Target, a protein from a Bacillota phage: MSAKKVFTTEQAKETGRMLGISWSKFDIEQFRMGMDVELEHGTDNSRTNVTGDDPFVTGKIALAHLNEFPDYYTRLEKMEKEAEAFWEGK
Starting binder, a 93-residue minibinder: SSDDEEDEEEVKKAKKFVRIVIRFGRSLIRLAVHKLGAPPEVVAEMERLVDRLRDLLKHVTADNLAQVVKEAMALFKELHAMTVAELRRAENQ

Modelled complex:
């Protein structure tokens, strides 16, 4: 699972503010990474016809994962890199 | 054939990787059940994916380890996507 960098730190901060995130459980880079990852899972603002909801809905998904694992997206990235190393070595 | 010592080490690494995927996948099921209210049929499908991962773990060999790792990642990505789908369903309720 690989994600393009789409959201800036400032965009993630604003979304986090709207969601009430205090940054005490996980840092903002985890949230920003999560927003990029979760955008690829079919969040489509034009299809939902809610202009601000794509970052807000995307952020809610990332927040749900980070509340369970504060390093969720770092773990996911490491898992993908480790998997790639297996077949690149073979 | 390959070096037996190298094969054993690579099989160990592949098994460790699959065990990590299983642990992480079980956590996604817990999230879906306890936080997202996933219906029983969705939970059953997620459990079947984890069972598939356990089957992969049992059958890792030097000859198939790359394919096993590839399948384990694919199964995890499916679990992740199912969790996202359940989050969206819960948001619409």
């Amino acid at each position: 699972m690989s994600a393009k960098k789409v959201f800036t730190t400032e965009q993630a901060k604003e979304t986090g503010r709207m969601l009430g995130i205090s940054w005490s459980k996980f840092d903002i880079e985890q949230f920003r990474m999560g927003m990029d990852v979760e955008l690829e899972h079919g969040t489509d603002n034009s299809r939902t016809n809610v202009t601000g909801d794509d970052p807000f809905v995307t952020g809610k998904i990332a927040l749900a994962h980070l509340n369970e694992f504060p390093d969720y997206y770092t773990r996911l990235e490491k898992m993908e890199k480790e998997a790639e190393a297996f077949w690149e070595g073979k | 054939s390959s070096d037996d010592e190298e094969d054993e080490e690579e099989v160990k690494k592949a098994k460790k990787f699959v065990r990590i995927v299983i642990r992480f996948g079980r956590s996604l099921i817990r999230l879906a059940v306890h936080k997202l209210g996933a219906p029983p049929e969705v939970v059953a499908e997620m459990e079947r994916l984890v069972d598939r991962l356990r089957d992969l773990l049992k059958h890792v060999t030097a000859d198939n380890l790359a394919q096993v790792v590839k399948e384990a990642m694919a199964l995890f990505k499916e679990l992740h996507a199912m969790t996202v789908a359940e989050l969206r369903r819960a948001e619409n309720q």

The target surface here is mostly helical. At one end sit Met79, Glu82, Ala83, Phe86 and Trp87, a greasy patch with some acid around it. The middle is Phe69, Tyr72, Arg75 and Leu76. The far end is more mixed, with Glu38, Glu40, His41, Lys60, Ile61, Ala64, His65 and Glu68. The starting binder covered all this with its first and third helices. Phe17, Val21 and Phe24 on helix 1, with Leu65, Val69, Met73 and Phe76 on helix 3, lay along the greasy stretch, while His80, Val84, Leu87 and Glu91 on helix 3 reached the mixed end. The structures and the verdicts below all came from computation; nothing was tested at the bench. Each round started from the incumbent, meaning the best design so far.

Round 1 paired two mutations, Phe24Met on helix 1 and His80Arg on helix 3. Together they were predicted to be a gain for binding, so both were carried forward. Met24 kept all of the old phenylalanine's contacts: Phe69, Tyr72, Arg75 and Met79. Position 80 changed more. His80 had touched Met1, His41, His65 and Tyr72 and hydrogen-bonded to Glu38 and Tyr72, whereas Arg80 formed salt bridges with Glu38 and Glu40. A full positive charge facing two acids probably helped, though the pair was never split.

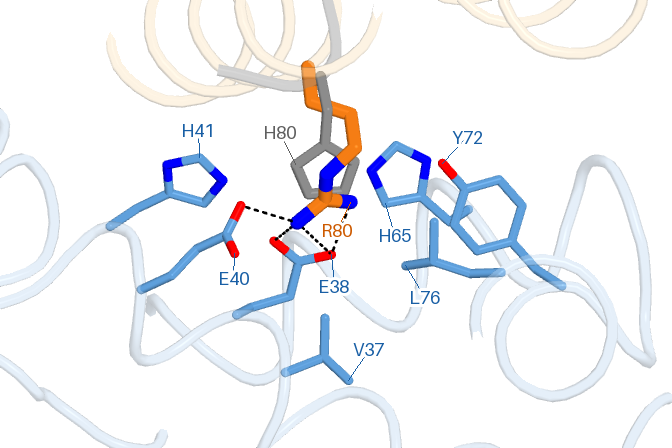
His80Arg, with the old side chain in gray, the new one in orange and target residues including Glu38, Glu40, His41 and Tyr72 in blue. Each close-up shows one of several predicted models, with close polar atoms joined by dashes; a bond that most other predictions lack is treated as absent in the text.

Round 2 tried Ala14Lys and Leu28Val, both on helix 1. Versus the incumbent, this variant was probably the weaker binder, so it was dropped. Lys14 still touched Phe86 and added a salt bridge with Glu82, and Val28 kept the same faint contact with His65 and Tyr72. But the modelled pose shifted, and Phe17 lost Ala83 and Phe86. The likely cost was that greasy contact, which one new salt bridge didn't repay.

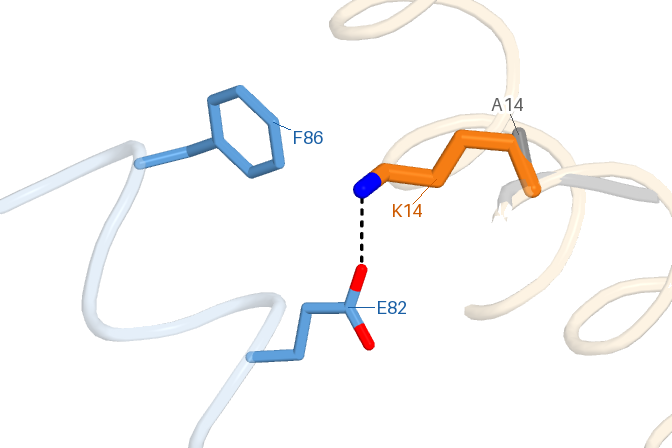
Ala14Lys near the target's Glu82 and Phe86, with the old binder laid onto the new pose.

Round 3 combined Phe17Ala and Arg30Glu, again on helix 1. If you made both in this binder, predicted binding went down, and by a lot; the incumbent stayed. Phe17 had been lying against Met79, Glu82, Ala83 and Phe86, while Arg30 only brushed Glu68. The model no longer settled on a reliable pose, so there are no new contacts to read. Alanine is far too small to fill a phenylalanine's place, which is a plausible reason, but Arg30Glu also put an acid near Glu68.

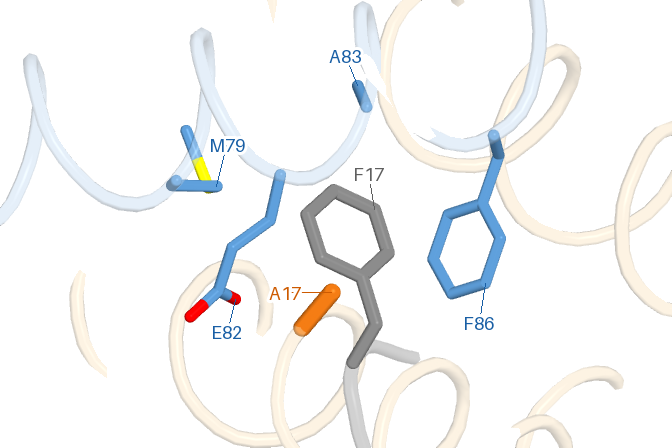
Phe17Ala beside the target's Met79, Glu82, Ala83 and Phe86.

Round 4 examined Ile20Leu on helix 1 with Phe76Leu on helix 3. Predicted binding was strongly diminished by the pair, and neither was kept. Ile20 had touched Met79, and Phe76 had covered Leu76 and Met79. Again the model gave no pose worth trusting. Leucine is greasy but smaller than phenylalanine and not aromatic, so lost coverage at 76 is a reasonable guess, not an isolated result.

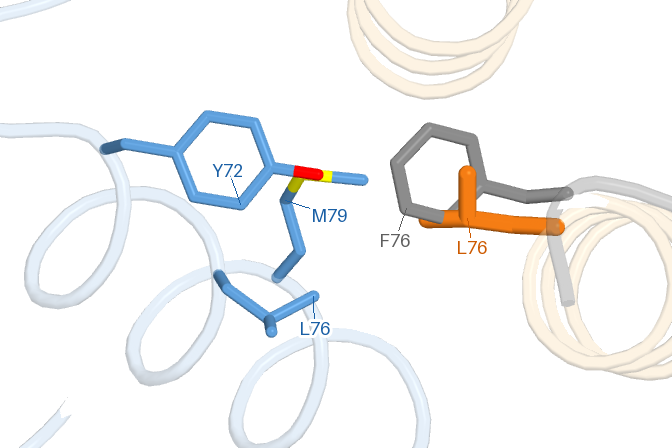
Phe76Leu beside the target's Tyr72, Leu76 and Met79.

Round 5 took Lys13Pro on helix 1 and Leu65Met on helix 3. The combination was predicted to be a loss for binding, and the incumbent stood. Pro13 still reached Phe86, but Met65 had no lasting contact with the target where Leu65 had touched Phe86, and Phe17 let go of Phe86 too. Proline is a poor fit inside a helix, which may have contributed; the round can't say which mutation did the damage.

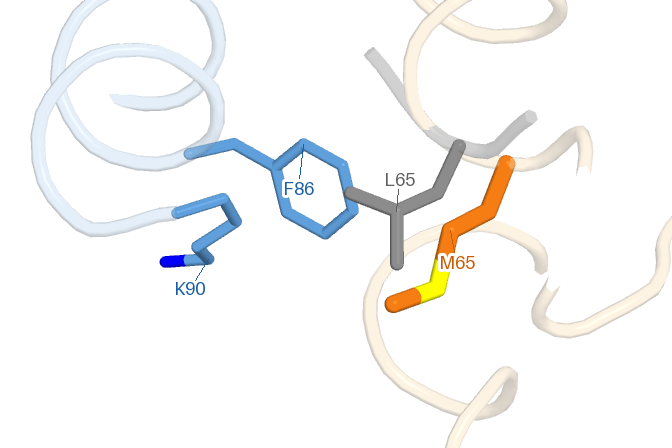
Leu65Met, with the target's Phe86 and Lys90 drawn.

Round 6 put Leu31Arg on helix 1 together with Lys70Asp on helix 3. Versus the incumbent, the double mutant was probably much the weaker binder, and it was discarded. Leu31 had rested on Ala64 and Glu68, and Lys70 on Trp87. No dependable pose came back. An arginine near Glu68 sounds fine on charge alone, so the contacts don't explain the size of the drop.

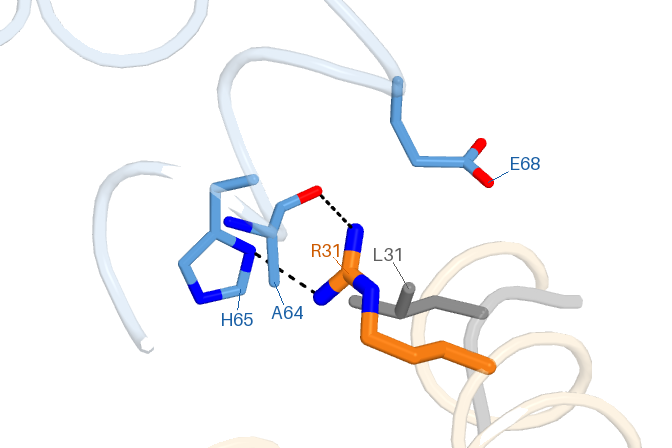
Leu31Arg near the target's Ala64, His65 and Glu68.

Round 7 swapped one positive residue for another twice: Arg30Lys on helix 1 and Arg88Lys on helix 3. If you made these two, predicted binding stayed about put, so the incumbent was left alone. Lys30 grazed Glu68 just as Arg30 had. Lys88 kept its contact with Val50 and added a hydrogen bond to that residue's backbone. The charge was preserved at both places, which fits the flat result.

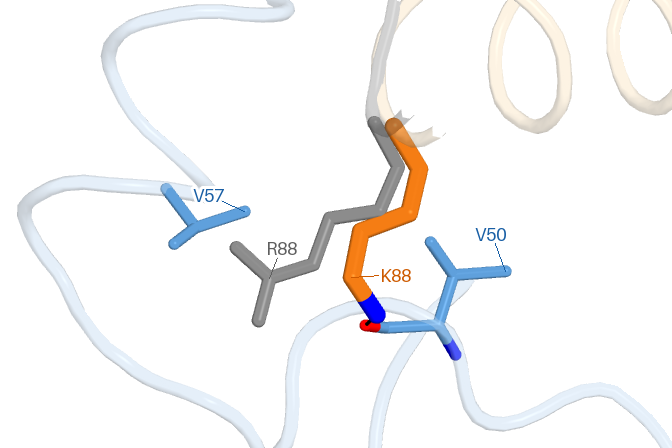
Arg88Lys beside the target's Val50 and Val57.

Round 8 examined a single mutation, Lys35Leu, near the end of helix 1. Predicted binding was diminished by it, and Lys35 stayed. The lysine had only grazed Glu68; Leu35 moved onto Lys60 instead. The pose shifted as well, with Phe17 losing Phe86 and Leu31 losing Glu68. Trading a positive charge near an acid for a greasy side chain against a lysine looks like a poor exchange.

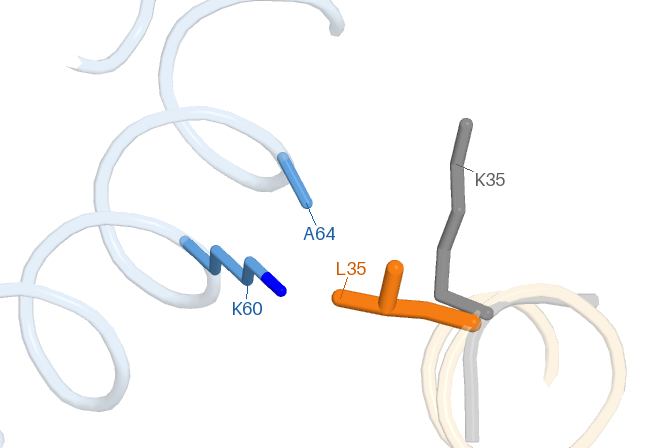
Lys35Leu near the target's Lys60 and Ala64, with the old binder laid onto the new pose.

Round 9 was Leu31Val alone. It was predicted to be a loss for binding and was not kept. Val31 touched His65 but gave up Ala64 and Glu68. Elsewhere Ser27 lost Phe69, Arg80 lost its salt bridge with Glu40, and Val84 lost Val50. The simplest reading is that the shorter side chain couldn't hold the leucine's contacts.

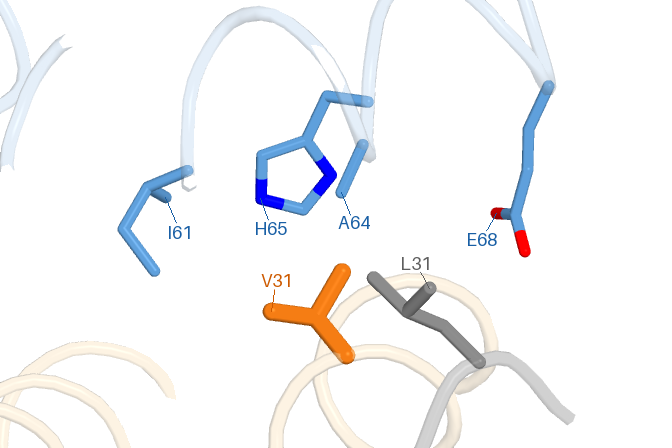
Leu31Val beside the target's Ile61, Ala64, His65 and Glu68.

Round 10 was another single mutation, Val84Thr on helix 3. Versus the incumbent, the variant was probably much the stronger binder, and it became the new incumbent. Oddly, it touched less: Val84 had rested on His41, Val50 and Ile61, while Thr84 only brushed Glu38 and Ile61, and Arg88 lost Val50. Arg80 did pick up a hydrogen bond to Tyr72. A small polar side chain may simply suit the polar surroundings better, but the contacts alone don't account for so large a gain.

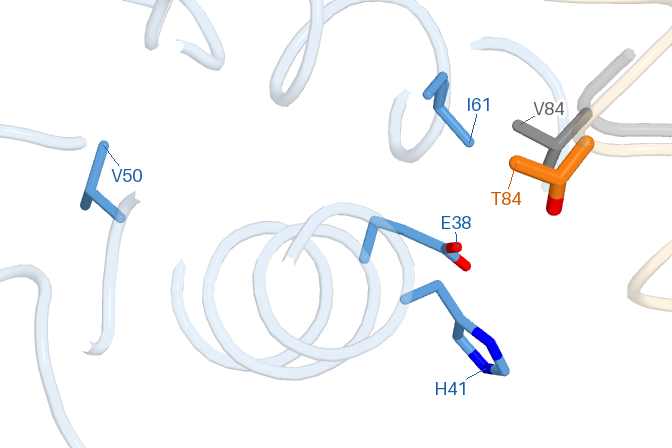
Val84Thr near the target's Glu38, His41, Val50 and Ile61.

Round 11 paired Leu31Gln on helix 1 with Ala81Asp on helix 3. If you made both, predicted binding went up, and both were carried forward. Gln31 kept Glu68 but dropped Ala64. Ala81 had touched nothing steadily; Asp81 hydrogen-bonded to His41 and rested on Thr48, despite sitting near the like-charged Glu40. Lys35 now formed a salt bridge with Glu68, and Thr84 hydrogen-bonded to His41. The added polar contacts plausibly helped, with credit shared between the two.

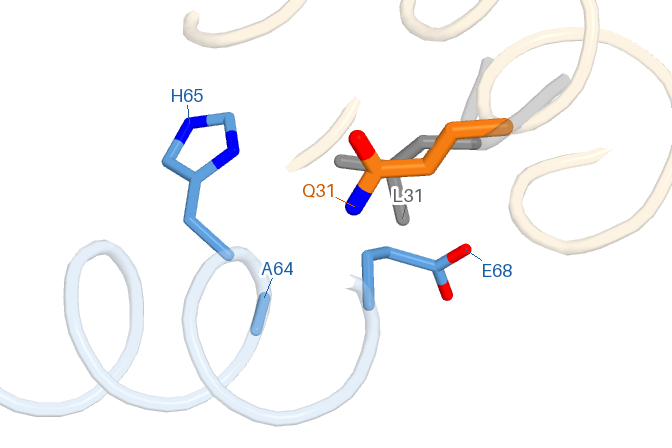
Leu31Gln near the target's Ala64, His65 and Glu68.

Round 12 examined Ala14Ile on helix 1 and Leu87His on helix 3. Predicted binding was badly diminished by the pair, so the incumbent held. Ile14 still met Phe86, but Phe17 and Lys13 no longer did. His87 kept Ile61 and lost Ala64, and Lys35 lost its salt bridge with Glu68. A more polar ring in a greasy spot is one likely problem, the disturbance around Phe86 another.

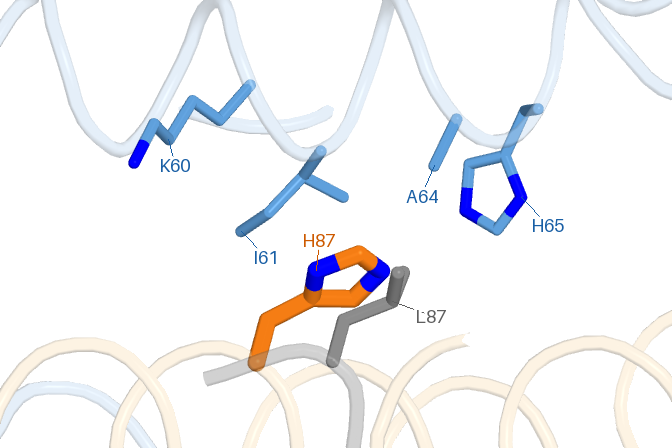
Leu87His beside the target's Lys60, Ile61, Ala64 and His65.

Round 13 was Arg80Asp by itself. It was predicted to be a heavy loss for binding, and Arg80 stayed. Asp80 kept the hydrogen bond to Tyr72 but lost both salt bridges, to Glu38 and Glu40, along with the contact with Leu76. Placing a negative charge by two acids is the natural explanation.

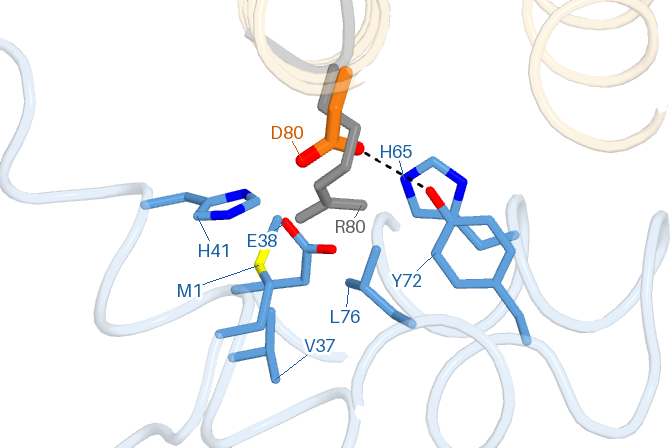
Arg80Asp, with target residues including Glu38, His41, Tyr72 and Leu76 drawn.

Round 14 tried Thr84Lys and Glu91Asp, both on helix 3. Versus the incumbent, this variant was probably far the weaker binder, and it was dropped. On paper Lys84 looked good, with a salt bridge to Glu38 and a hydrogen bond to the backbone of Val37. Yet it gave up His41 and Ile61, and Lys35 lost Glu68. Asp91 kept its salt bridge with Lys60. The long charged side chain may have displaced a snug polar fit, but that is only a guess.

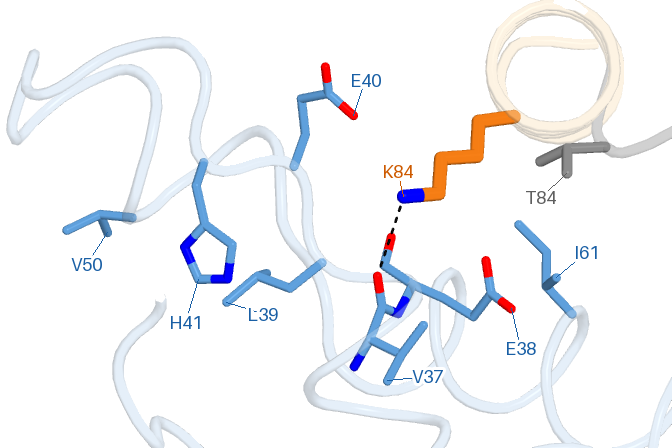
Thr84Lys, with target residues including Val37, Glu38, His41 and Ile61 drawn.

Round 15 returned to position 14 with Ala14Leu alone. If you made it, predicted binding went down, so Ala14 remained. Leu14 touched Phe86 just as alanine had, but Leu65 lost Phe86 and Met73 lost Glu80. Bulk here seems to crowd neighbors without earning a new contact.

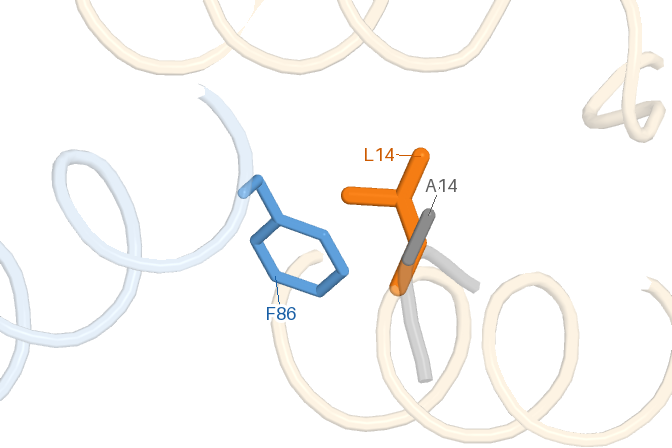
Ala14Leu against the target's Phe86.

Round 16 examined His34Lys on helix 1 with Arg88Lys on helix 3. Predicted binding was essentially unaffected by them, and the incumbent stood. Neither His34 nor Lys34 had a steady contact with the target. Lys88 kept Val50 but lost Val57 and the hydrogen bond to the backbone of Val50. With positive charge retained at 88, little seems to have been at stake.

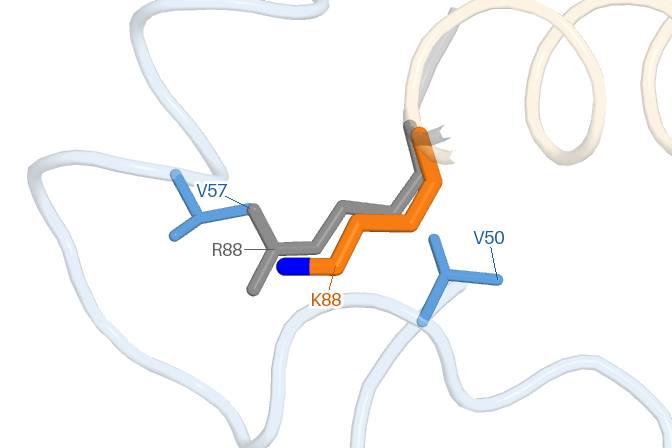
Arg88Lys beside the target's Val50 and Val57.

That left the round 11 design as the overall best, predicted to be far stronger than the start. It carries Phe24Met, Leu31Gln, His80Arg, Ala81Asp and Val84Thr.

Final binder: SSDDEEDEEEVKKAKKFVRIVIRMGRSLIRQAVHKLGAPPEVVAEMERLVDRLRDLLKHVTADNLAQVVKEAMALFKELRDMTTAELRRAENQ

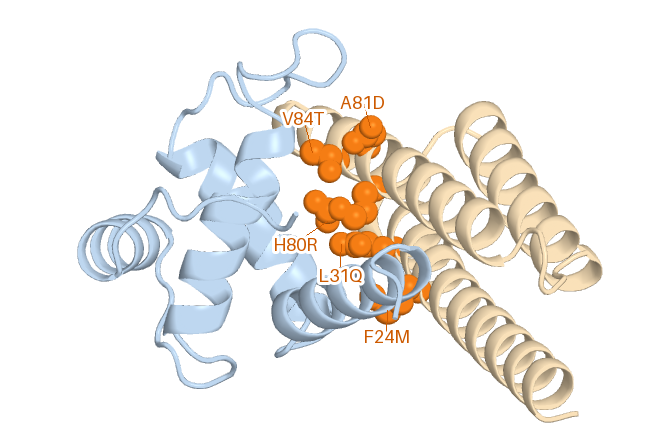
The whole final complex, with the target pale blue, the binder pale orange and the side chains that differ from the start shown as orange spheres.

So what does this target want? The predictions favor a greasy core against Met79, Ala83 and Phe86, built from Phe17, Val21, Leu65, Val69 and Phe76. Keep those large and hydrophobic; the mutations at 17, 65 and 76 all went badly, though always with a partner. Keep position 14 small, since lysine, isoleucine and leucine all scored no gain there, and leucine lost on its own.

At the mixed end, match the charges. Arg80 facing Glu38 and Glu40 is the clearest case, because aspartate there failed alone. Lys35 near Glu68 also looks worth keeping. Position 84 favored a small polar threonine over valine; lysine did much worse, but alongside Glu91Asp. Gln31 and Asp81 came in together, so treat them as a set, and note that valine at 31 was a loss on its own. Leucine at 87 suits Ile61 and Ala64, with histidine a doubtful swap. Position 88 seems to accept arginine or lysine.

Above all, avoid judging a mutation by one attractive new contact. Lys14 and Lys84 each gained a salt bridge in designs that were still predicted to bind worse.